The target was a STAS domain-containing protein from a Calditrichota bacterium.

Target sequence: MFRIEEDARGKMASLKLSGIMIDTDAMALNDRVRQLIGQGKKQIVFDLSEVRLMNSCFGLGILMACWSCLNRAGGELKLASPSAKVLHLLEITKLDQIFDIFDTVTEAKSSFGEELPV

Starting binder: MSKKRWAEFIKGQLQGAMDIAEYLEENGNPPIEVYEMLLEFAKELLKVARREDLDEELIEAIESFIKKLKRILRRLNQ

Computed backbone of the complex, before any changes:
Amino acid sequence: MFRIEEDARGKMASLKLSGIMIDTDAMALNDRVRQLIGQGKKQIVFDLSEVRLMNSCFGLGILMACWSCLNRAGGELKLASPSAKVLHLLEITKLDQIFDIFDTVTEAKSSFGEELPV
Amino acid sequence: MSKKRWAEFIKGQLQGAMDIAEYLEENGNPPIEVYEMLLEFAKELLKVARREDLDEELIEAIESFIKKLKRILRRLNQ
């Protein structure tokens, strides 16, 4: 069972992901990201703290698809609080060199630098 | 899950993988492990696309990406 809990503020959204990221319920994550982009929310944090299982195929594929959608829109995807198993998967595939990964959601949100005027 | 939903899902997954590959090509110094992972990923997409009898254009797109990845890996291993 896979769930998404959304907390949106300004141009940023934080999505808390829970469960097993390998089935058709996880397809909704990419749909939700596209919806958020359409709403002008292009700074997105995935909170991975409650993701219990992510396989190398569809789980990583969903992350790559979301990363792609955001990059094409001029936005950014940031990952926060992956478990040791999820972080290891990102490290052995070297996707940790592509994705911005943070220990905490707070650090990921701060990295956008939204508090400073242009 | 419907054939149409599978096609949408696989197309999104394929586009994501292709964009990663393009990003690596544009930014230099790509780790070979990403291309190795992308190849195994694309093979799995192909397996699902064939299992679900998705349209020929999508299957051919996946096969083309696999061919490209194999060519890249051959060059990087030389």

All structures and outcomes were computed, not measured, with each effect judged by comparing predicted interfaces.

## Trial 1: position 19

D19→N, in binder helix 1, was predicted to diminish binding sharply relative to the starting design. D19 had formed a hydrogen bond with target S68 and a salt bridge with target R72, and the variant could not be placed reliably. Asparagine is similar in size but neutral, so the negative charge probably mattered.

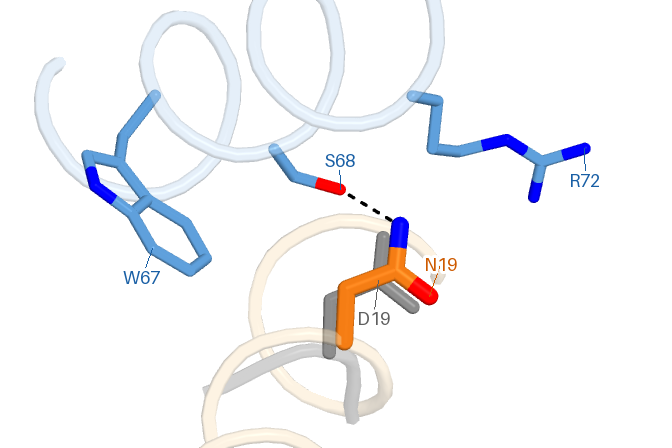
D19→N near target S68 and R72, with the old side chain gray, the new one orange and target residues blue. Here and below, any dashes link polar atoms that lie close in one sampled model; only those that persist from model to model count as bonds in the text.

## Trial 2: positions 9, 13, 19 and 45

With F9→H/Q13→N/D19→N/L45→I, the modelled interaction became far weaker, leaving no dependable pose. In helix 1, F9 had rested against target M27 and F58, and Q13 had hydrogen-bonded to the target's G61 backbone; L45, in helix 2, had only grazed F58. D19→N alone may have been enough to explain the loss.

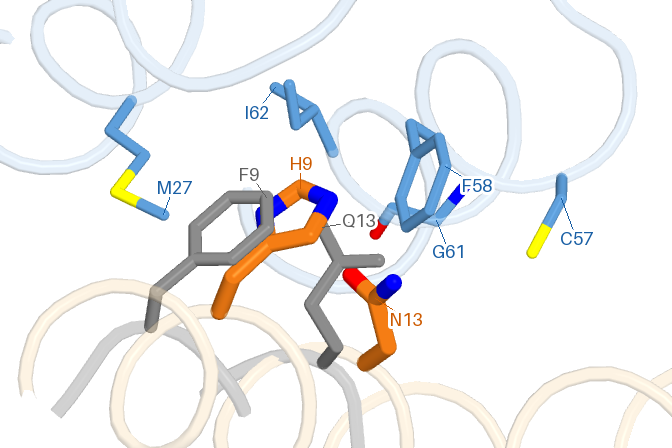
F9→H/Q13→N near target M27, F58 and G61.

## Trial 3: positions 23, 24, 34 and 38

Y23→N/L24→E/V34→A/L38→Q greatly diminished predicted binding, and the binder's placement became uncertain. Y23 and L24 in helix 1 had together covered target W67 and I98, while V34 and L38 in helix 2 had met target K94 and M64, respectively. The smaller or more polar replacements presumably removed too much hydrophobic surface.

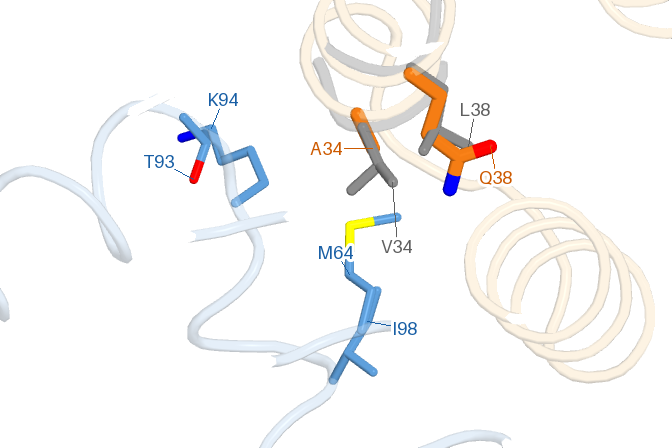
V34→A/L38→Q beside target M64 and K94.

## Trial 4: position 12

G12→D, in helix 1, was predicted to boost binding. Glycine had only brushed target R34 and A65, whereas aspartate formed a salt bridge with R34 and a hydrogen bond with target N30, apparently engaging unused polar partners. Binder Q13 also gained a hydrogen bond to the target's I62 backbone. The edit was carried forward.

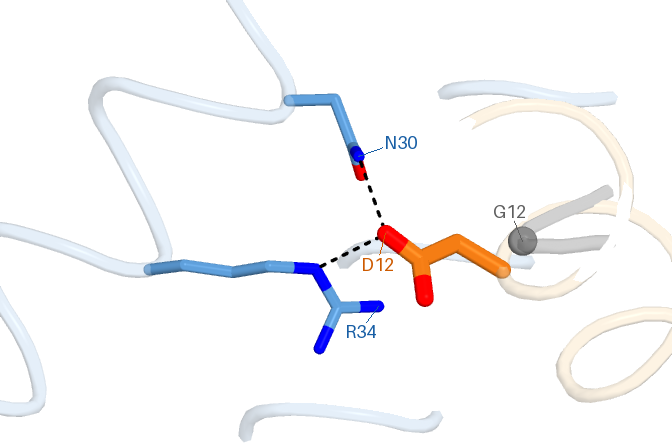
G12→D with target N30 and R34.

## Trial 5: position 13

Q13→M left the modelled interaction about as strong as in the best design so far and was not kept. Methionine gave up the hydrogen bond to the target's I62 backbone but lay against target F58, G61 and I62, so nonpolar contact may have compensated.

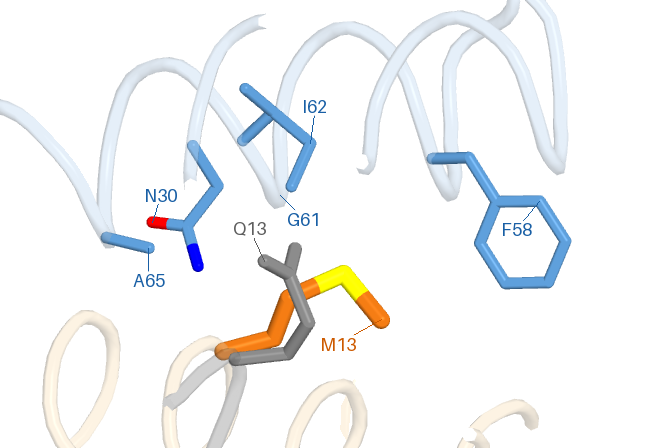
Q13→M near target F58, G61 and I62.

## Trial 6: positions 5, 19, 24 and 33

Predicted binding fell steeply with R5→E/D19→F/L24→V/E33→M, and no reliable pose emerged. The edits removed the helix 1 charges that had paired with target D31 and R72, and altered the side chains meeting target I98 and K94. Lost salt bridges and repulsion between binder E5 and target D31 were plausible causes, though neither was isolated.

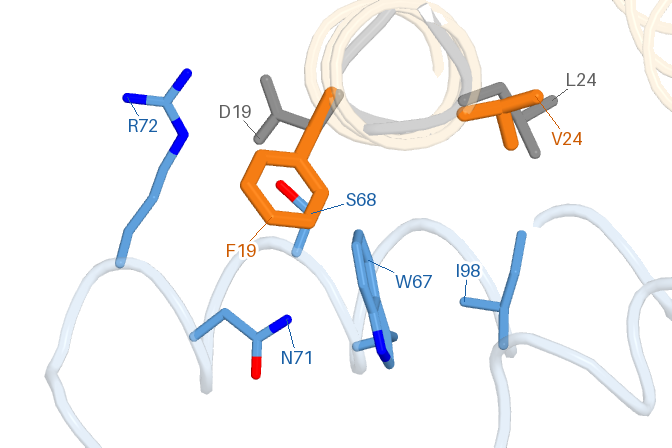
D19→F/L24→V near target S68, R72 and I98, with the variant laid onto the earlier design's pose.

## Trial 7: position 9

F9→W made the modelled interaction weaker. Phenylalanine had touched target A26, M27, N30 and F58; tryptophan kept the first two and reached target I62 instead of the others. Binder W6 and I10 also lost contact with F58, suggesting that the larger ring disturbed the fit of helix 1.

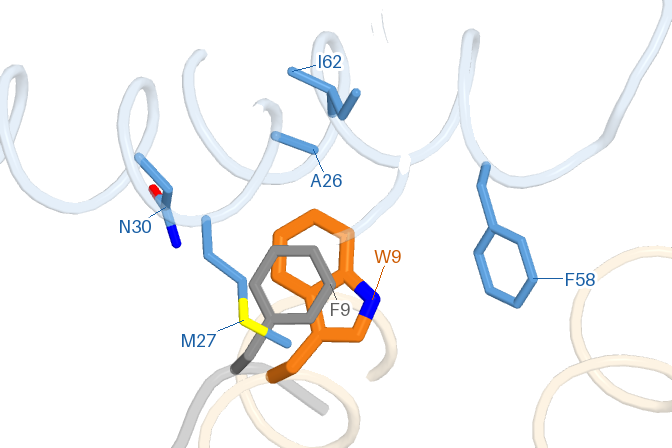
F9→W among target A26, M27, F58 and I62.

## Trial 8: position 5

R5→I made little difference to predicted binding and was not adopted. Arginine had contacted target M27 and formed a salt bridge with target D31, while isoleucine merely skimmed M27. This charge pair, near the start of helix 1, therefore appeared dispensable.

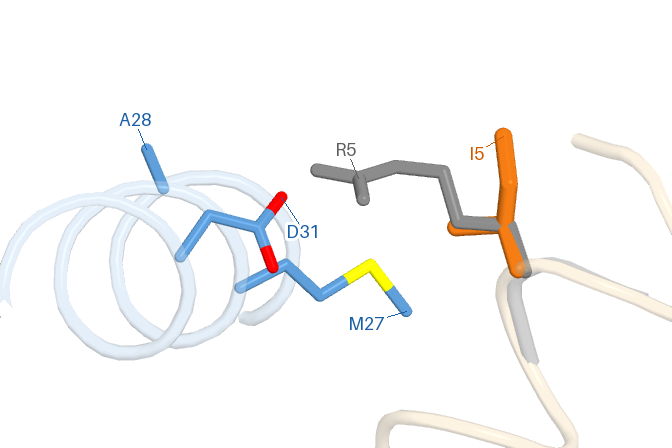
R5→I beside target M27 and D31.

## Trial 9: positions 9, 19, 38 and 45

The modelled interaction was far weaker after F9→A/D19→N/L38→I/L45→K, and the binder had no well-defined position. Alanine removed the ring beside target M27 and F58, isoleucine reshaped a side chain facing target M64, and lysine put a charge where leucine had met F58. Their separate costs were unclear because D19→N was damaging by itself.

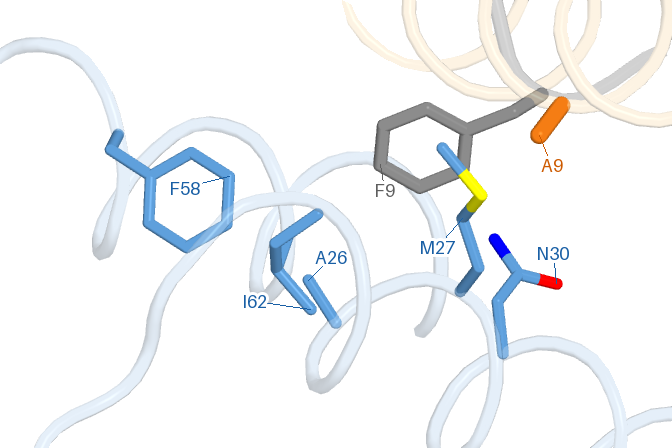
F9→A near target M27, N30 and F58.

## Trial 10: positions 9, 33, 38 and 41

F9→R/E33→Y/L38→S/F41→Y was predicted to diminish binding severely, and the pose changed. Binder R9 paired with target D31, and Y33 met target N55 instead of K94. Binder positions 38 and 41 both left target M64, with S38 moving to target C57 and F58, and Y41 to target I22 and F58. Making hydrophobic positions more polar probably undermined the original arrangement.

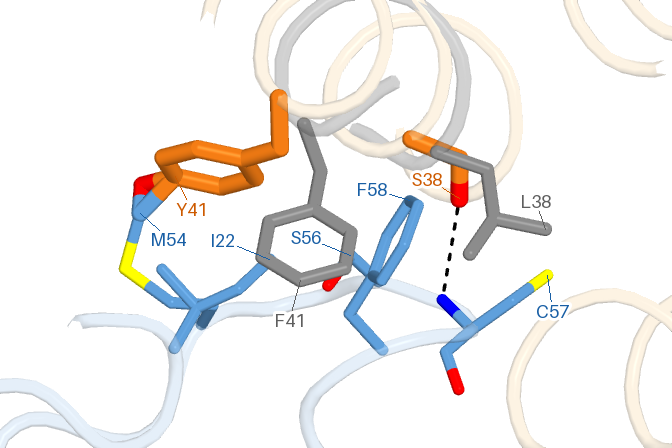
F41→Y/L38→S near target I22, C57 and F58, with the old binder laid onto the new pose.

## Trial 11: position 33

E33→H, in helix 2, weakened the modelled interaction. Both side chains touched target K94, although binder D12 lost some contact with target R34. Glutamate's charge may have suited the lysine better, but the contacts did not clearly explain the result.

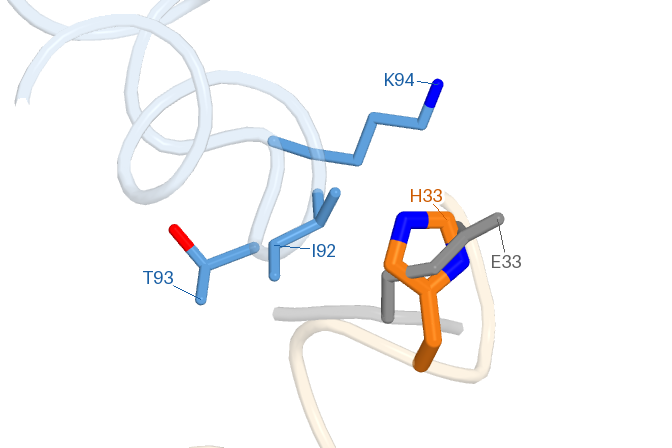
E33→H beside target I92, T93 and K94.

## Trial 12: position 24

Predicted binding was essentially unchanged by L24→F, which was not retained. The ring preserved leucine's contact with target I98 and also reached target Q97. Extra bulk late in helix 1 thus seemed tolerated but unrewarded.

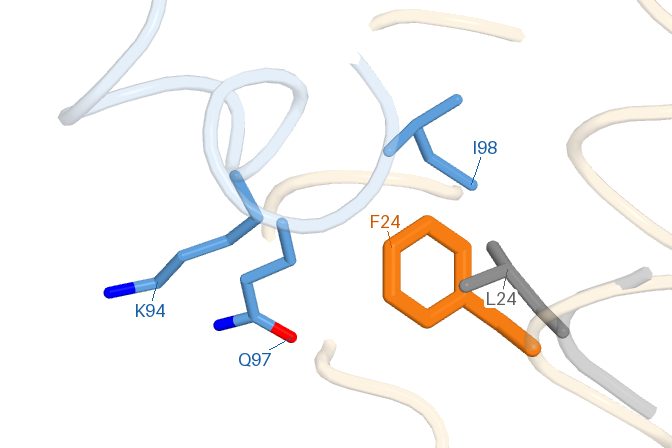
L24→F with target Q97 and I98.

## Trial 13: positions 31, 33, 37 and 41

P31→R/E33→L/M37→A/F41→M gave a much weaker modelled interaction. R31, in the binder's loop, stayed against the like-charged target K94, while L33 lost that contact. In helix 2, A37 gave up methionine's contacts with target M64, T93 and L95, and M41 kept M64 but lost target F58 and G61. Thinner hydrophobic coverage and less suitable charge may both have contributed.

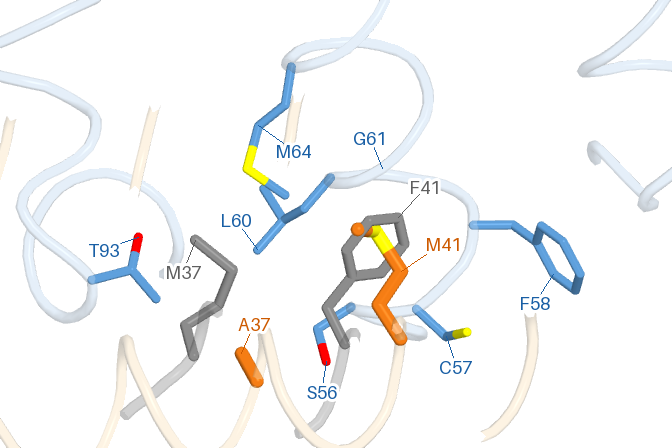
F41→M/M37→A near target F58, G61, M64 and T93.

## Trial 14: positions 20, 35, 37 and 44

With I20→V/Y35→F/M37→F/E44→F, the modelled interaction became stronger, and all four edits were carried forward. In helix 2, F37 kept methionine's contacts and added target S56 and L60, while F44 reached target C57 and F58 where glutamate had made no lasting contact. V20, in helix 1, still met target M64, W67 and I98, and binder position 35 stayed off the interface. Broader aromatic coverage of the largely nonpolar patch was a likely explanation, although no edit was tested alone.

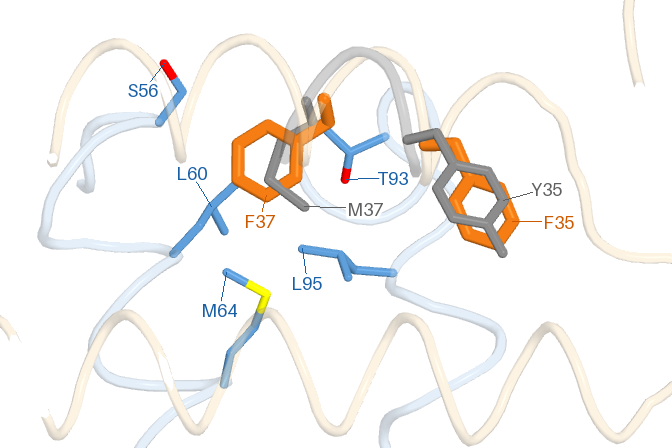
M37→F/Y35→F, shown with target S56, L60, M64, T93 and L95.

## Trial 15: positions 5, 9, 31 and 41

R5→A/F9→M/P31→I/F41→L diminished predicted binding relative to the best design so far. Binder M9 lost target A26 and N30, and L41 lost target G61 and M64. A5 gave up the seemingly dispensable salt bridge to target D31, while I31 kept proline's contacts. Removal of the two rings was therefore the likelier cause.

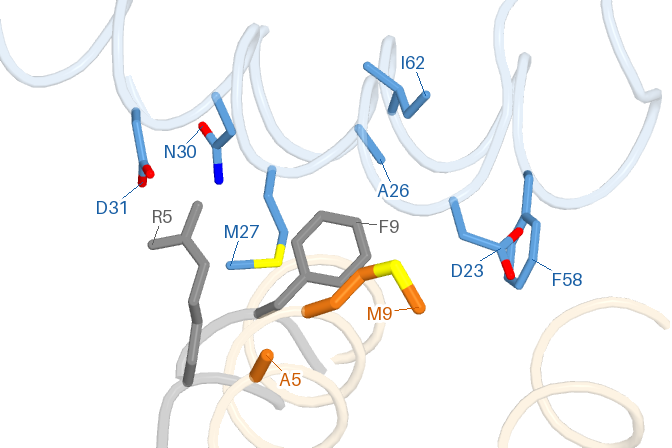
F9→M/R5→A near target M27, N30, D31 and F58.

## Trial 16: position 16

G16→D, in helix 1, made the modelled interaction far weaker. Glycine had lightly touched target M64, A65 and S68; aspartate sat against the latter two and formed salt bridges with target R34 and R72. However, binder W6 and I10 lost target F58, and F9 lost target N30. A side chain in this narrow space probably displaced the helix, outweighing the new charge pairs.

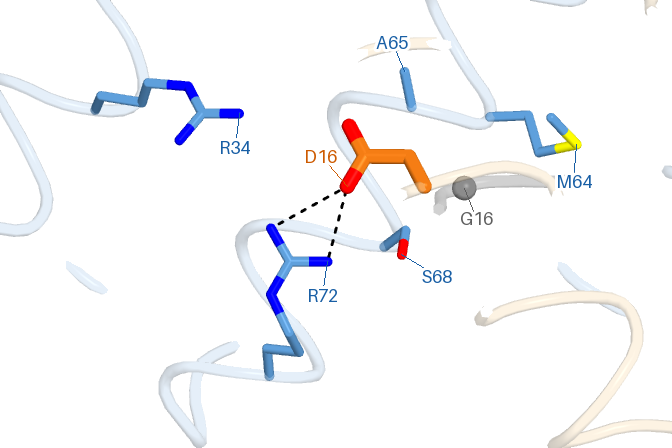
G16→D among target R34, A65, S68 and R72.

## What the predictions favor

The best design overall came from trial 14. It carried G12→D/I20→V/Y35→F/M37→F/E44→F and was predicted to bind far more strongly than the starting design, with a confidently modelled interface.

Final binder: MSKKRWAEFIKDQLQGAMDVAEYLEENGNPPIEVFEFLLEFAKFLLKVARREDLDEELIEAIESFIKKLKRILRRLNQ

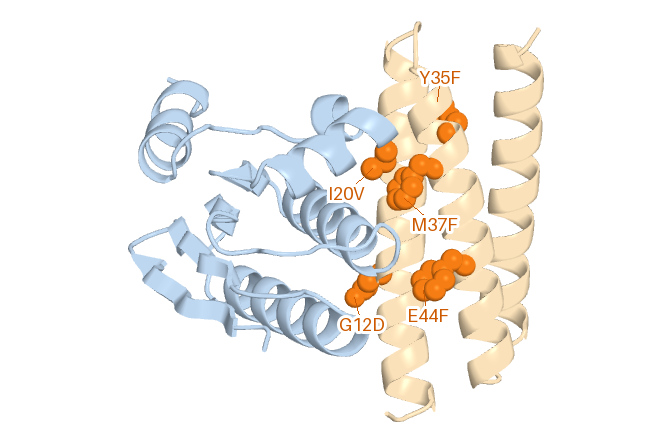
The final complex, with the target pale blue, the binder pale orange and side chains that differ from the start as orange spheres.

The predictions favor a hydrophobic binder face flanked by well-placed acids. Aspartates at binder positions 12 and 19 pair with target R34 and R72, and each is supported by a single-edit trial. Between them, position 16 appears to need the compactness of glycine.

Phenylalanine is favored at binder position 9, against target M27 and F58. Combined edits also support it at 37, 41 and 44, along target S56 to M64, and suggest keeping hydrophobic side chains at 20, 23, 24 and 38 to cover target M64, W67 and I98. Glutamate is preferred to histidine at binder position 33, while isoleucine at 5, methionine at 13 and phenylalanine at 24 are tolerated.

The predictions argue against neutralizing binder D19, enlarging F9 to tryptophan, putting aspartate at 16, or making several hydrophobic contact residues smaller or more polar at once.